# Fitting a minibinder to a YgjP-like metallopeptidase domain

The site on this YgjP-like metallopeptidase domain-containing protein posed a mixed chemical problem. Arginines and lysines lay among aromatic rings, so a binder had to cover nonpolar surface without stranding charges away from water. All structures and binding changes here were computed, not measured.

Target sequence: MGNQVRISDSTISYEVVYRNIKYPRLEFKTGELLLVLPKNYENQSNIIEKHKKWIHRRNAEIVAALEEARKKRLELKRTDKEFKQLIQSFVENISEELKIKINNIYYRKMKSKWGSCSSKKNLTINIILKYLPEDMVEYVIFHEMVHLIERKHNEYFWKIISNKFENYSEKEKSLFEYWFLIQEVNEIKPMR

Starting 64-residue binder, the first running best: MIDEELLSDEDALDLWDRFISDEDLASGQPVRFYDVEREELFRLELDDDGKPEAYYVYNDRLPF

Computed backbone of the complex, before any changes:
């Protein structure tokens, strides 16, 4: 039995999970709608019906992102060796620019992030970043390495970002679109 | 333009107490969600020292 809500001509699927929490919440985790409920919560459909306009607007934004994503191209010819060399080169250049040091670079499949940078100066790269154009790869690396200067996404963080990437909002939007494009390709044409 | 605003420690602890389970904590990943009662968006995470933090989200286009 599927969980669905109908809004005008659209039908939106969602998942329900029960957690030891005090109040319900809605998430778009990796672009999917998730309703998280306190244990023993009843009348879950009332929450969905009450918030149909927000759900519809958010779903429309995801659909629009997918339409824009289809205009983009994935890098399908880059080898793992070429990818790692590209990452090393960006890390070296950015380290010089920001006057910081990276200790280790790790490559992992990550479910919800393009990458991360720990306070111990270890950079972890999501392997799906291999499929993005070089300018987007550079942006992700720069974004994560700036966290060695400012951990929080506050005004100071974005000031540093904007000094190198004036139109970082466009980069952030593109990352969102690439994320959905990669997920869509995996669902239709499984990648090896 | 500011897409997110860091909340006070008091507000952060209140949101964590209301919305975050032990299962969410074990994941170690940020939780971004819509508070259905307040009709507001928040992003909750732990800092490097494991301190609970929370952000009010103005624009839901930020990467996860």
């Amino acid at each position: 039995m599927g969980n669905q809500v109908r809004i005008s001509d659209s039908t939106i699927s969602y998942e329900v999970v029960y957690r030891n929490i005090k109040y319900p919440r809605l998430e778009f985790k990796t672009g999917e709608l998730l309703l998280v409920l306190p244990k023993n919560y009843e009348n879950q459909s009332n929450i969905i019906e009450k918030h149909k306009k927000w759900i519809h607007r958010r779903n429309a934004e995801i659909v629009a992102a997918l339409e824009e994503a289809r205009k983009k191209r994935l890098e399908l010819k880059r080898t793992d060796k070429e990818f790692k060399q590209l990452i090393q080169s960006f890390v070296e250049n950015i380290s010089e620019e920001l006057k910081i040091k990276i200790n280790n670079i790790y490559y992992r499949k990550m479910k919800s992030k393009w990458g991360s940078c720990s306070s111990k100066k270890n950079l972890t790269i999501n392997i799906i970043l291999k499929y993005l154009p070089e300018d987007m790869v550079e942006y992700v690396i720069f974004h994560e390495m700036v966290h060695l200067i400012e951990r929080k996404h506050n005004e100071y963080f974005w000031k540093i970002i904007s000094n190198k990437f004036e139109n970082y909002s466009e980069k952030e939007k593109s990352l969102f679109e690439y994320w959905f494009l990669i997920q869509e390709v995996n669902e239709i044409k499984p990648m090896r | 333009m500011i897409d997110e605003e860091l909340l006070s420690d008091e507000d952060a602890l209140d949101l964590w107490d209301r919305f975050i389970s032990d299962e969410d904590l074990a994941s170690g990943q940020p939780v971004r969600f819509y508070d259905v009662e307040r009709e507001e968006l928040f992003r909750l995470e732990l800092d490097d020292d494991g301190k609970p933090e929370a952000y009010y989200v103005y624009n839901d286009r930020l990467p996860f």

## E23Q+F33E+Y34W+V36Y

As a variant of the running best, E23Q+F33E+Y34W+V36Y was predicted to be a far weaker binder and was dropped. Binder Y34 had paired backbones with target L26, while neighbouring V36 nestled among target P24, L26, I47 and H51. Larger rings may have crowded this patch, but no reliable placement emerged to check.

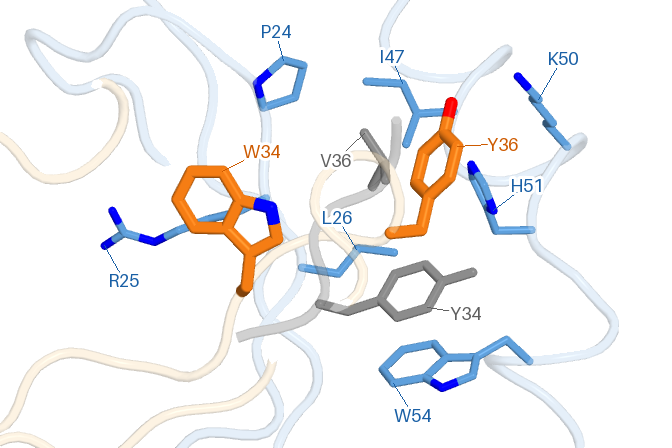
V36Y and Y34W overlaid on the earlier pose (old side chains gray, new orange), near target L26, H51 and W54 (blue). In every panel, a dashed line is a polar contact in that particular model; only those that persist from model to model count as bonds in the text.

## Y34L+E37W+R43V

The Y34L+E37W+R43V variant showed reduced predicted binding and was discarded. Binder L34 kept the strand pairing but lost the hydrogen bond to target H51, and V43 lost the one to target H153. Extra packing by binder W37 on target P24 and Y41 apparently did not compensate.

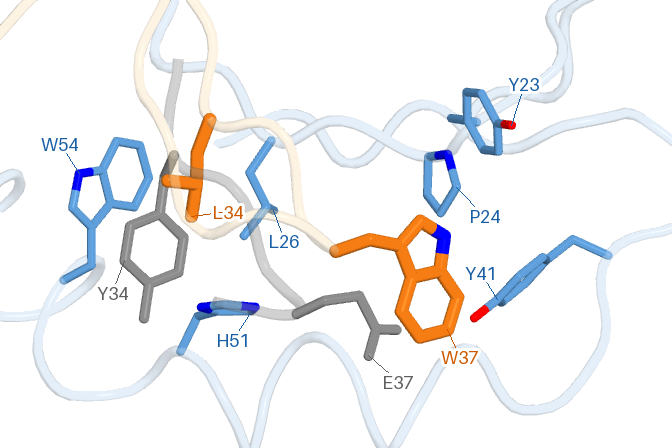
Y34L and E37W with target Y23, P24, L26 and H51.

## W16F+D17E+P63F

The binder bearing W16F+D17E+P63F was predicted to engage the target about as tightly as the running best, which stayed. Binder E17 preserved the salt bridge to target K22, and position 16 remained outside the interface. Binder F63 exchanged packing on target E172 for a backbone hydrogen bond to R58.

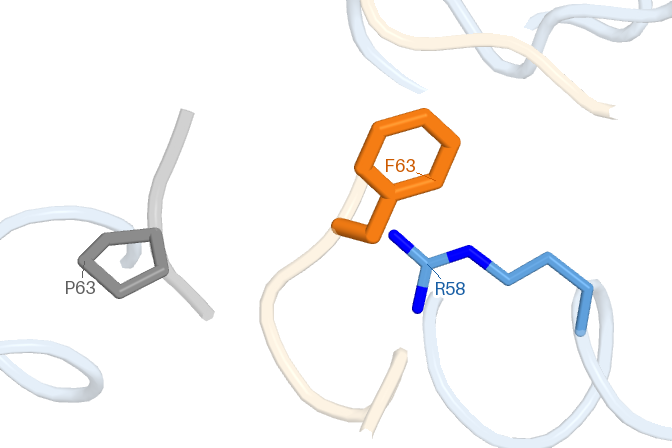
P63F near target R58, with the old binder overlaid on the new pose.

## M1F+V36R+L41K

M1F+V36R+L41K was a far weaker binder in the model and was dropped. Positive charges replaced nonpolar side chains that had rested against target I47 and W54, plausibly a poor match for that surface. The variant's placement was too uncertain to confirm this.

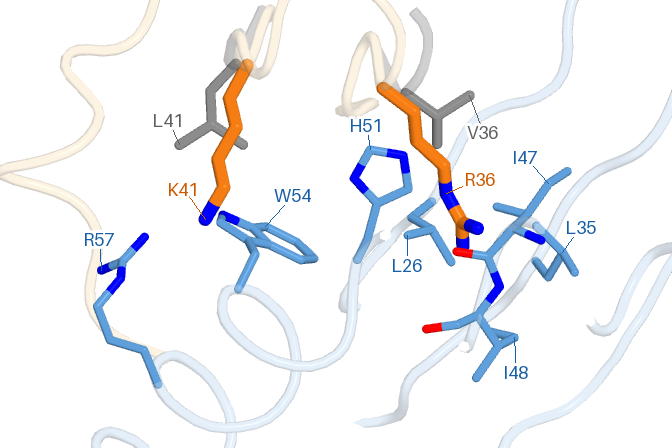
V36R and L41K overlaid on the earlier pose, near target I47, H51 and W54.

## F19D+E23R+V36I+D48N

The F19D+E23R+V36I+D48N variant showed reduced computed binding and was set aside. Binder I36 still fitted its patch, but D19 left target Y23 and R25, and binder R23 left target R19, perhaps repelled. The binder shifted, losing its helix's backbone bonds to target K22 and Y23.

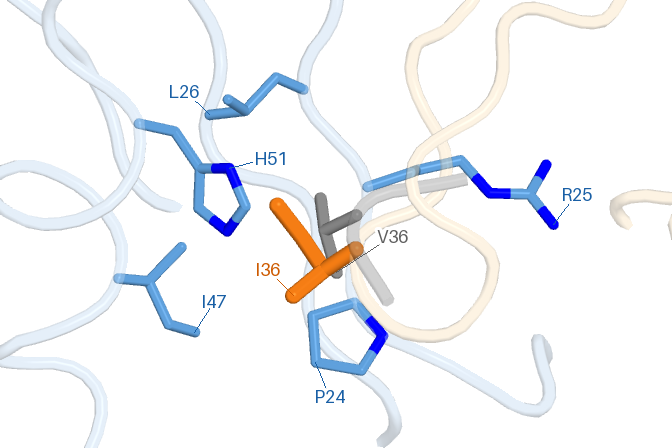
V36I among target P24, L26, I47 and H51.

## E4P+D17G+L62V+F64I

With E4P+D17G+L62V+F64I, the binder was expected to hold about as tightly as the running best, which was retained. Binder G17 gave up the salt bridge to target K22. In a shifted pose, tail residues V62 and I64 met target A65, F176 and F180, possibly offsetting that loss.

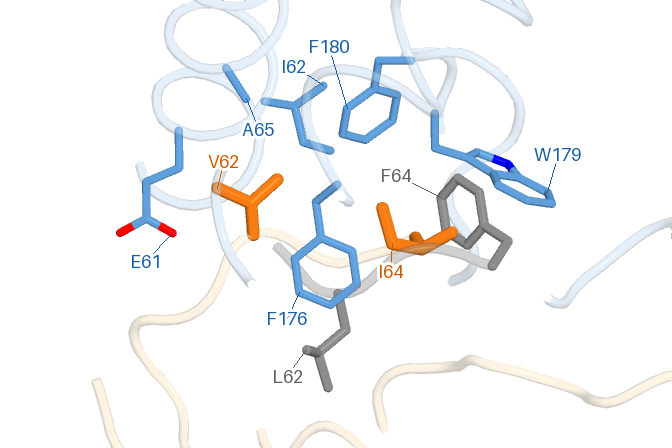
F64I and L62V near target A65, F176 and F180, with the old binder overlaid on the new pose.

## P30Q+Y34K+D48W

P30Q+Y34K+D48W was predicted to be about equally effective and was not adopted. Binder K34 kept the pairing with target L26 and lay against H51 and W54, presumably through its hydrocarbon stem. Binder W48 traded a salt bridge to target R151 for broader packing, which could have masked a cost of losing tyrosine.

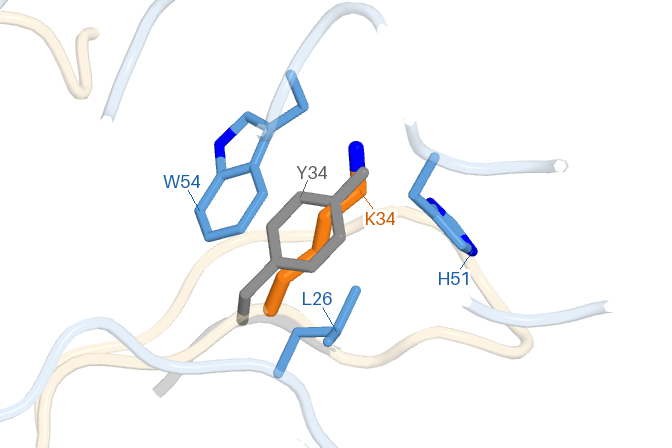
Y34K with target L26, H51 and W54.

## F19M+I20K+E53L

The F19M+I20K+E53L variant showed reduced modelled binding and was discarded. Without a ring, binder position 19 lost contact with target Y23, as did the backbone bond from binder R18. E53L also removed a salt bridge to target K152, so the cause was not isolated.

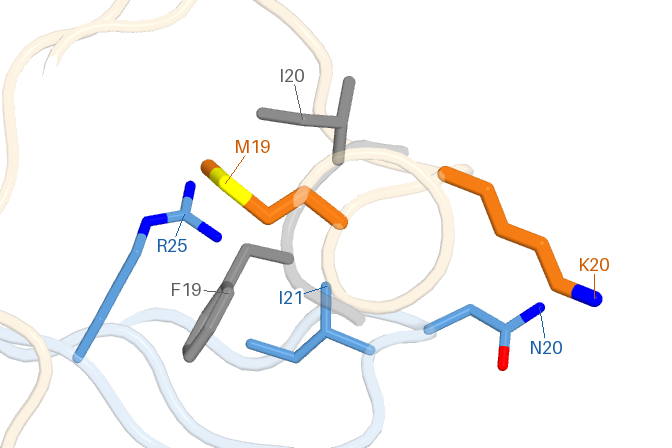
F19M and I20K near target N20, I21 and R25, with the old binder overlaid on the new pose.

## I20L+Q29E+D60E+P63L

The binder bearing I20L+Q29E+D60E+P63L was predicted to engage more tightly and became the running best. Binder L63 left target E172 for F176 and W179, more natural partners for leucine, and paired backbones with target W114. Its neighbours L62 and F64 settled against target W158 and W114. Binder E60 added a salt bridge to target R57, and E29 bonded to the backbone of target K111 and S112. The reseated tail probably helped, though no mutation was tested alone.

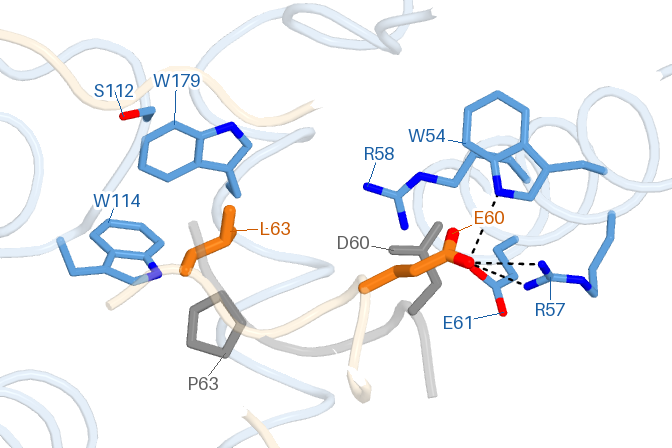
D60E and P63L with target R57, R58, W114 and W179.

## E37W+E39N+F64N

As a variant of the new running best, E37W+E39N+F64N was a far weaker predicted binder and was dropped. Binder F64 had filled a pocket including target W114, V140, H143 and L175. Asparagine offered hydrogen bonds instead, and binder L63 lost its backbone pairing. Binder W37 and N39 kept their partners, making the emptied pocket the likeliest cause.

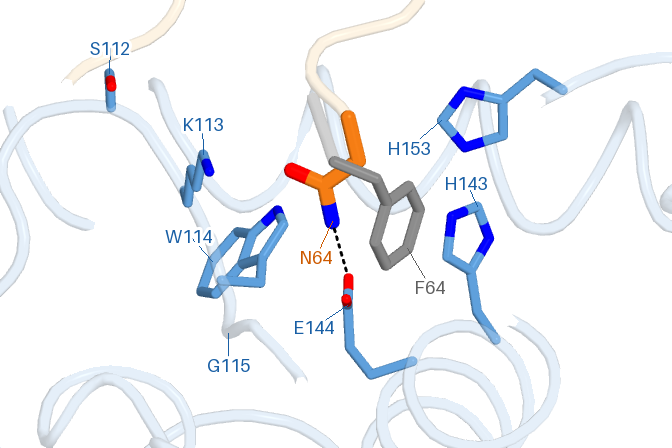
F64N with target W114, H143, E144 and H153.

## D17E+L20I+N59K+E60D

The D17E+L20I+N59K+E60D variant showed essentially unchanged predicted binding and was not kept. Binder E17 still paired with target K22, and K59 found no lasting partner. Binder D60 lost target R57 but held R58, suggesting that the extra salt bridge mattered little.

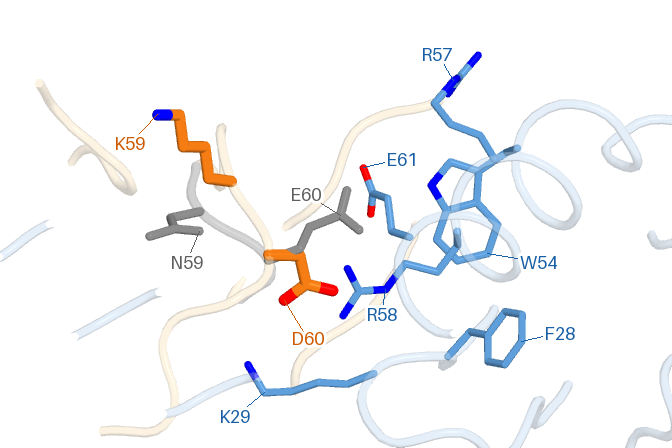
E60D and N59K near target R57, R58 and E61.

## M1R+F19Y+V36P

The binder bearing M1R+F19Y+V36P engaged more tightly in the model and became the running best. Binder R1 lay against target W158, whereas methionine had touched Y168, and Y19 kept a ring on target Y23 and P24. Binder P36 retained most of valine's contacts and may have stiffened its loop. The contacts alone did not explain the gain.

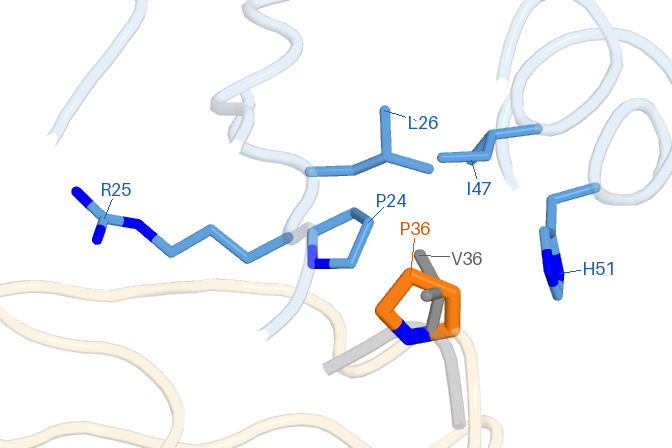
V36P among target P24, R25, I47 and H51.

## E4D+S27D+E53L

E4D+S27D+E53L was a stronger predicted binder and was carried forward. The shorter binder D4 added packing and a bond to the backbone of target H153, while D27 gave an idle loop position a salt bridge to target K111. Binder E53 had already disengaged, so its replacement probably cost little.

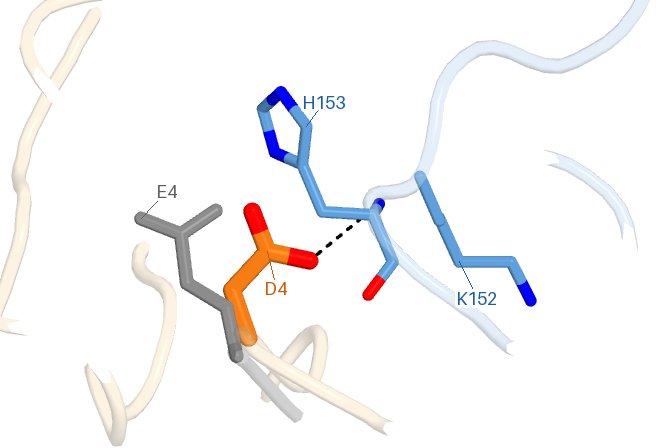
E4D with target K152 and H153.

## L41V+L53V+L62I

The L41V+L53V+L62I variant showed reduced predicted binding and was set aside. Binder V41 still touched target W54, but I62 withdrew from target H153 and W158. Binder R1 and D3 also lost their backbone bonds to target E155 and H153.

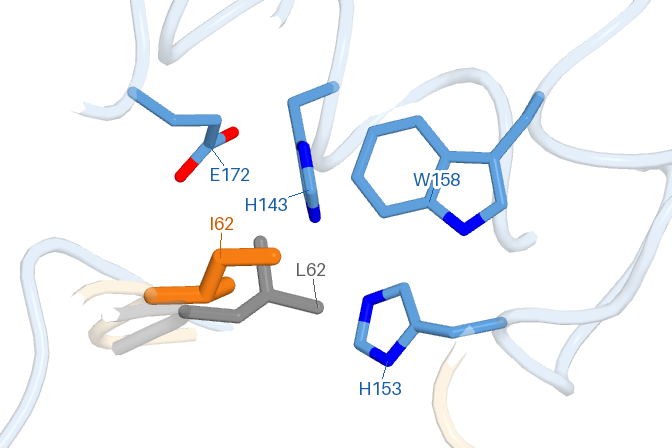
L62I with target H153, W158 and E172.

## D14E+L53V+L62I

The binder bearing D14E+L53V+L62I was predicted to engage less tightly and was dropped. Binder I62 kept target W158 but lost H153, and the same N-terminal bonds disappeared. Binder positions 14 and 53 lay clear of the target, so isoleucine's branching near the backbone was the likelier problem, although L53V accompanied it both times.

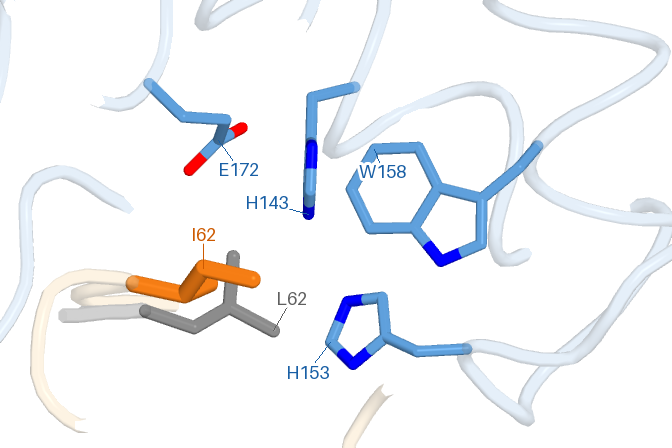
L62I near target H143, H153 and W158.

## What the target wanted

The best design, M1R+E4D+F19Y+I20L+S27D+Q29E+V36P+E53L+D60E+P63L, was predicted to bind far better than the start, with a confidently modelled interface.

Final sequence: RIDDELLSDEDALDLWDRYLSDEDLADGEPVRFYDPEREELFRLELDDDGKPLAYYVYNERLLF

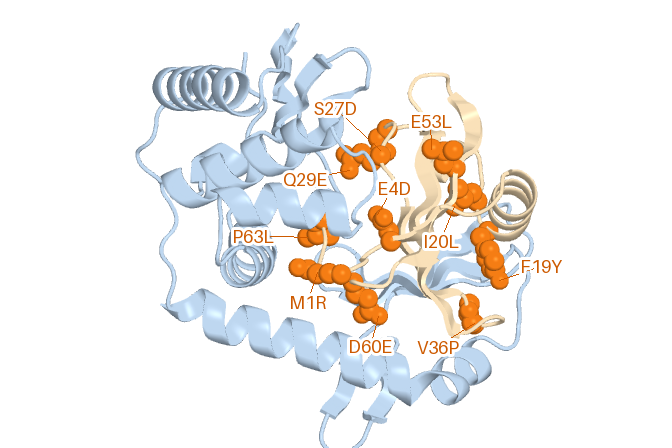
The final complex, with the target pale blue, the binder pale orange and mutated side chains as orange spheres.

The predictions favored a hydrophobic binder tail, with L62 on target W158, L63 on target W179, and aromatic F64 beside target W114. They also favored a ring at binder position 19 against target Y23, a compact nonpolar residue at 36, and backbone pairing from position 34, where tyrosine was never bettered, to target L26. Around these, binder acids at 23, 24, 27 and 60 met target R19, R25, K111 and R58, while binder R1, D3, D4 and E29 hydrogen-bonded to target loops.

The predictions disfavored variants with a small polar residue at binder position 64, a bulky or charged one at 36, no ring at 19, or isoleucine at 62. Because mutations came in groups, each preference remained an inference.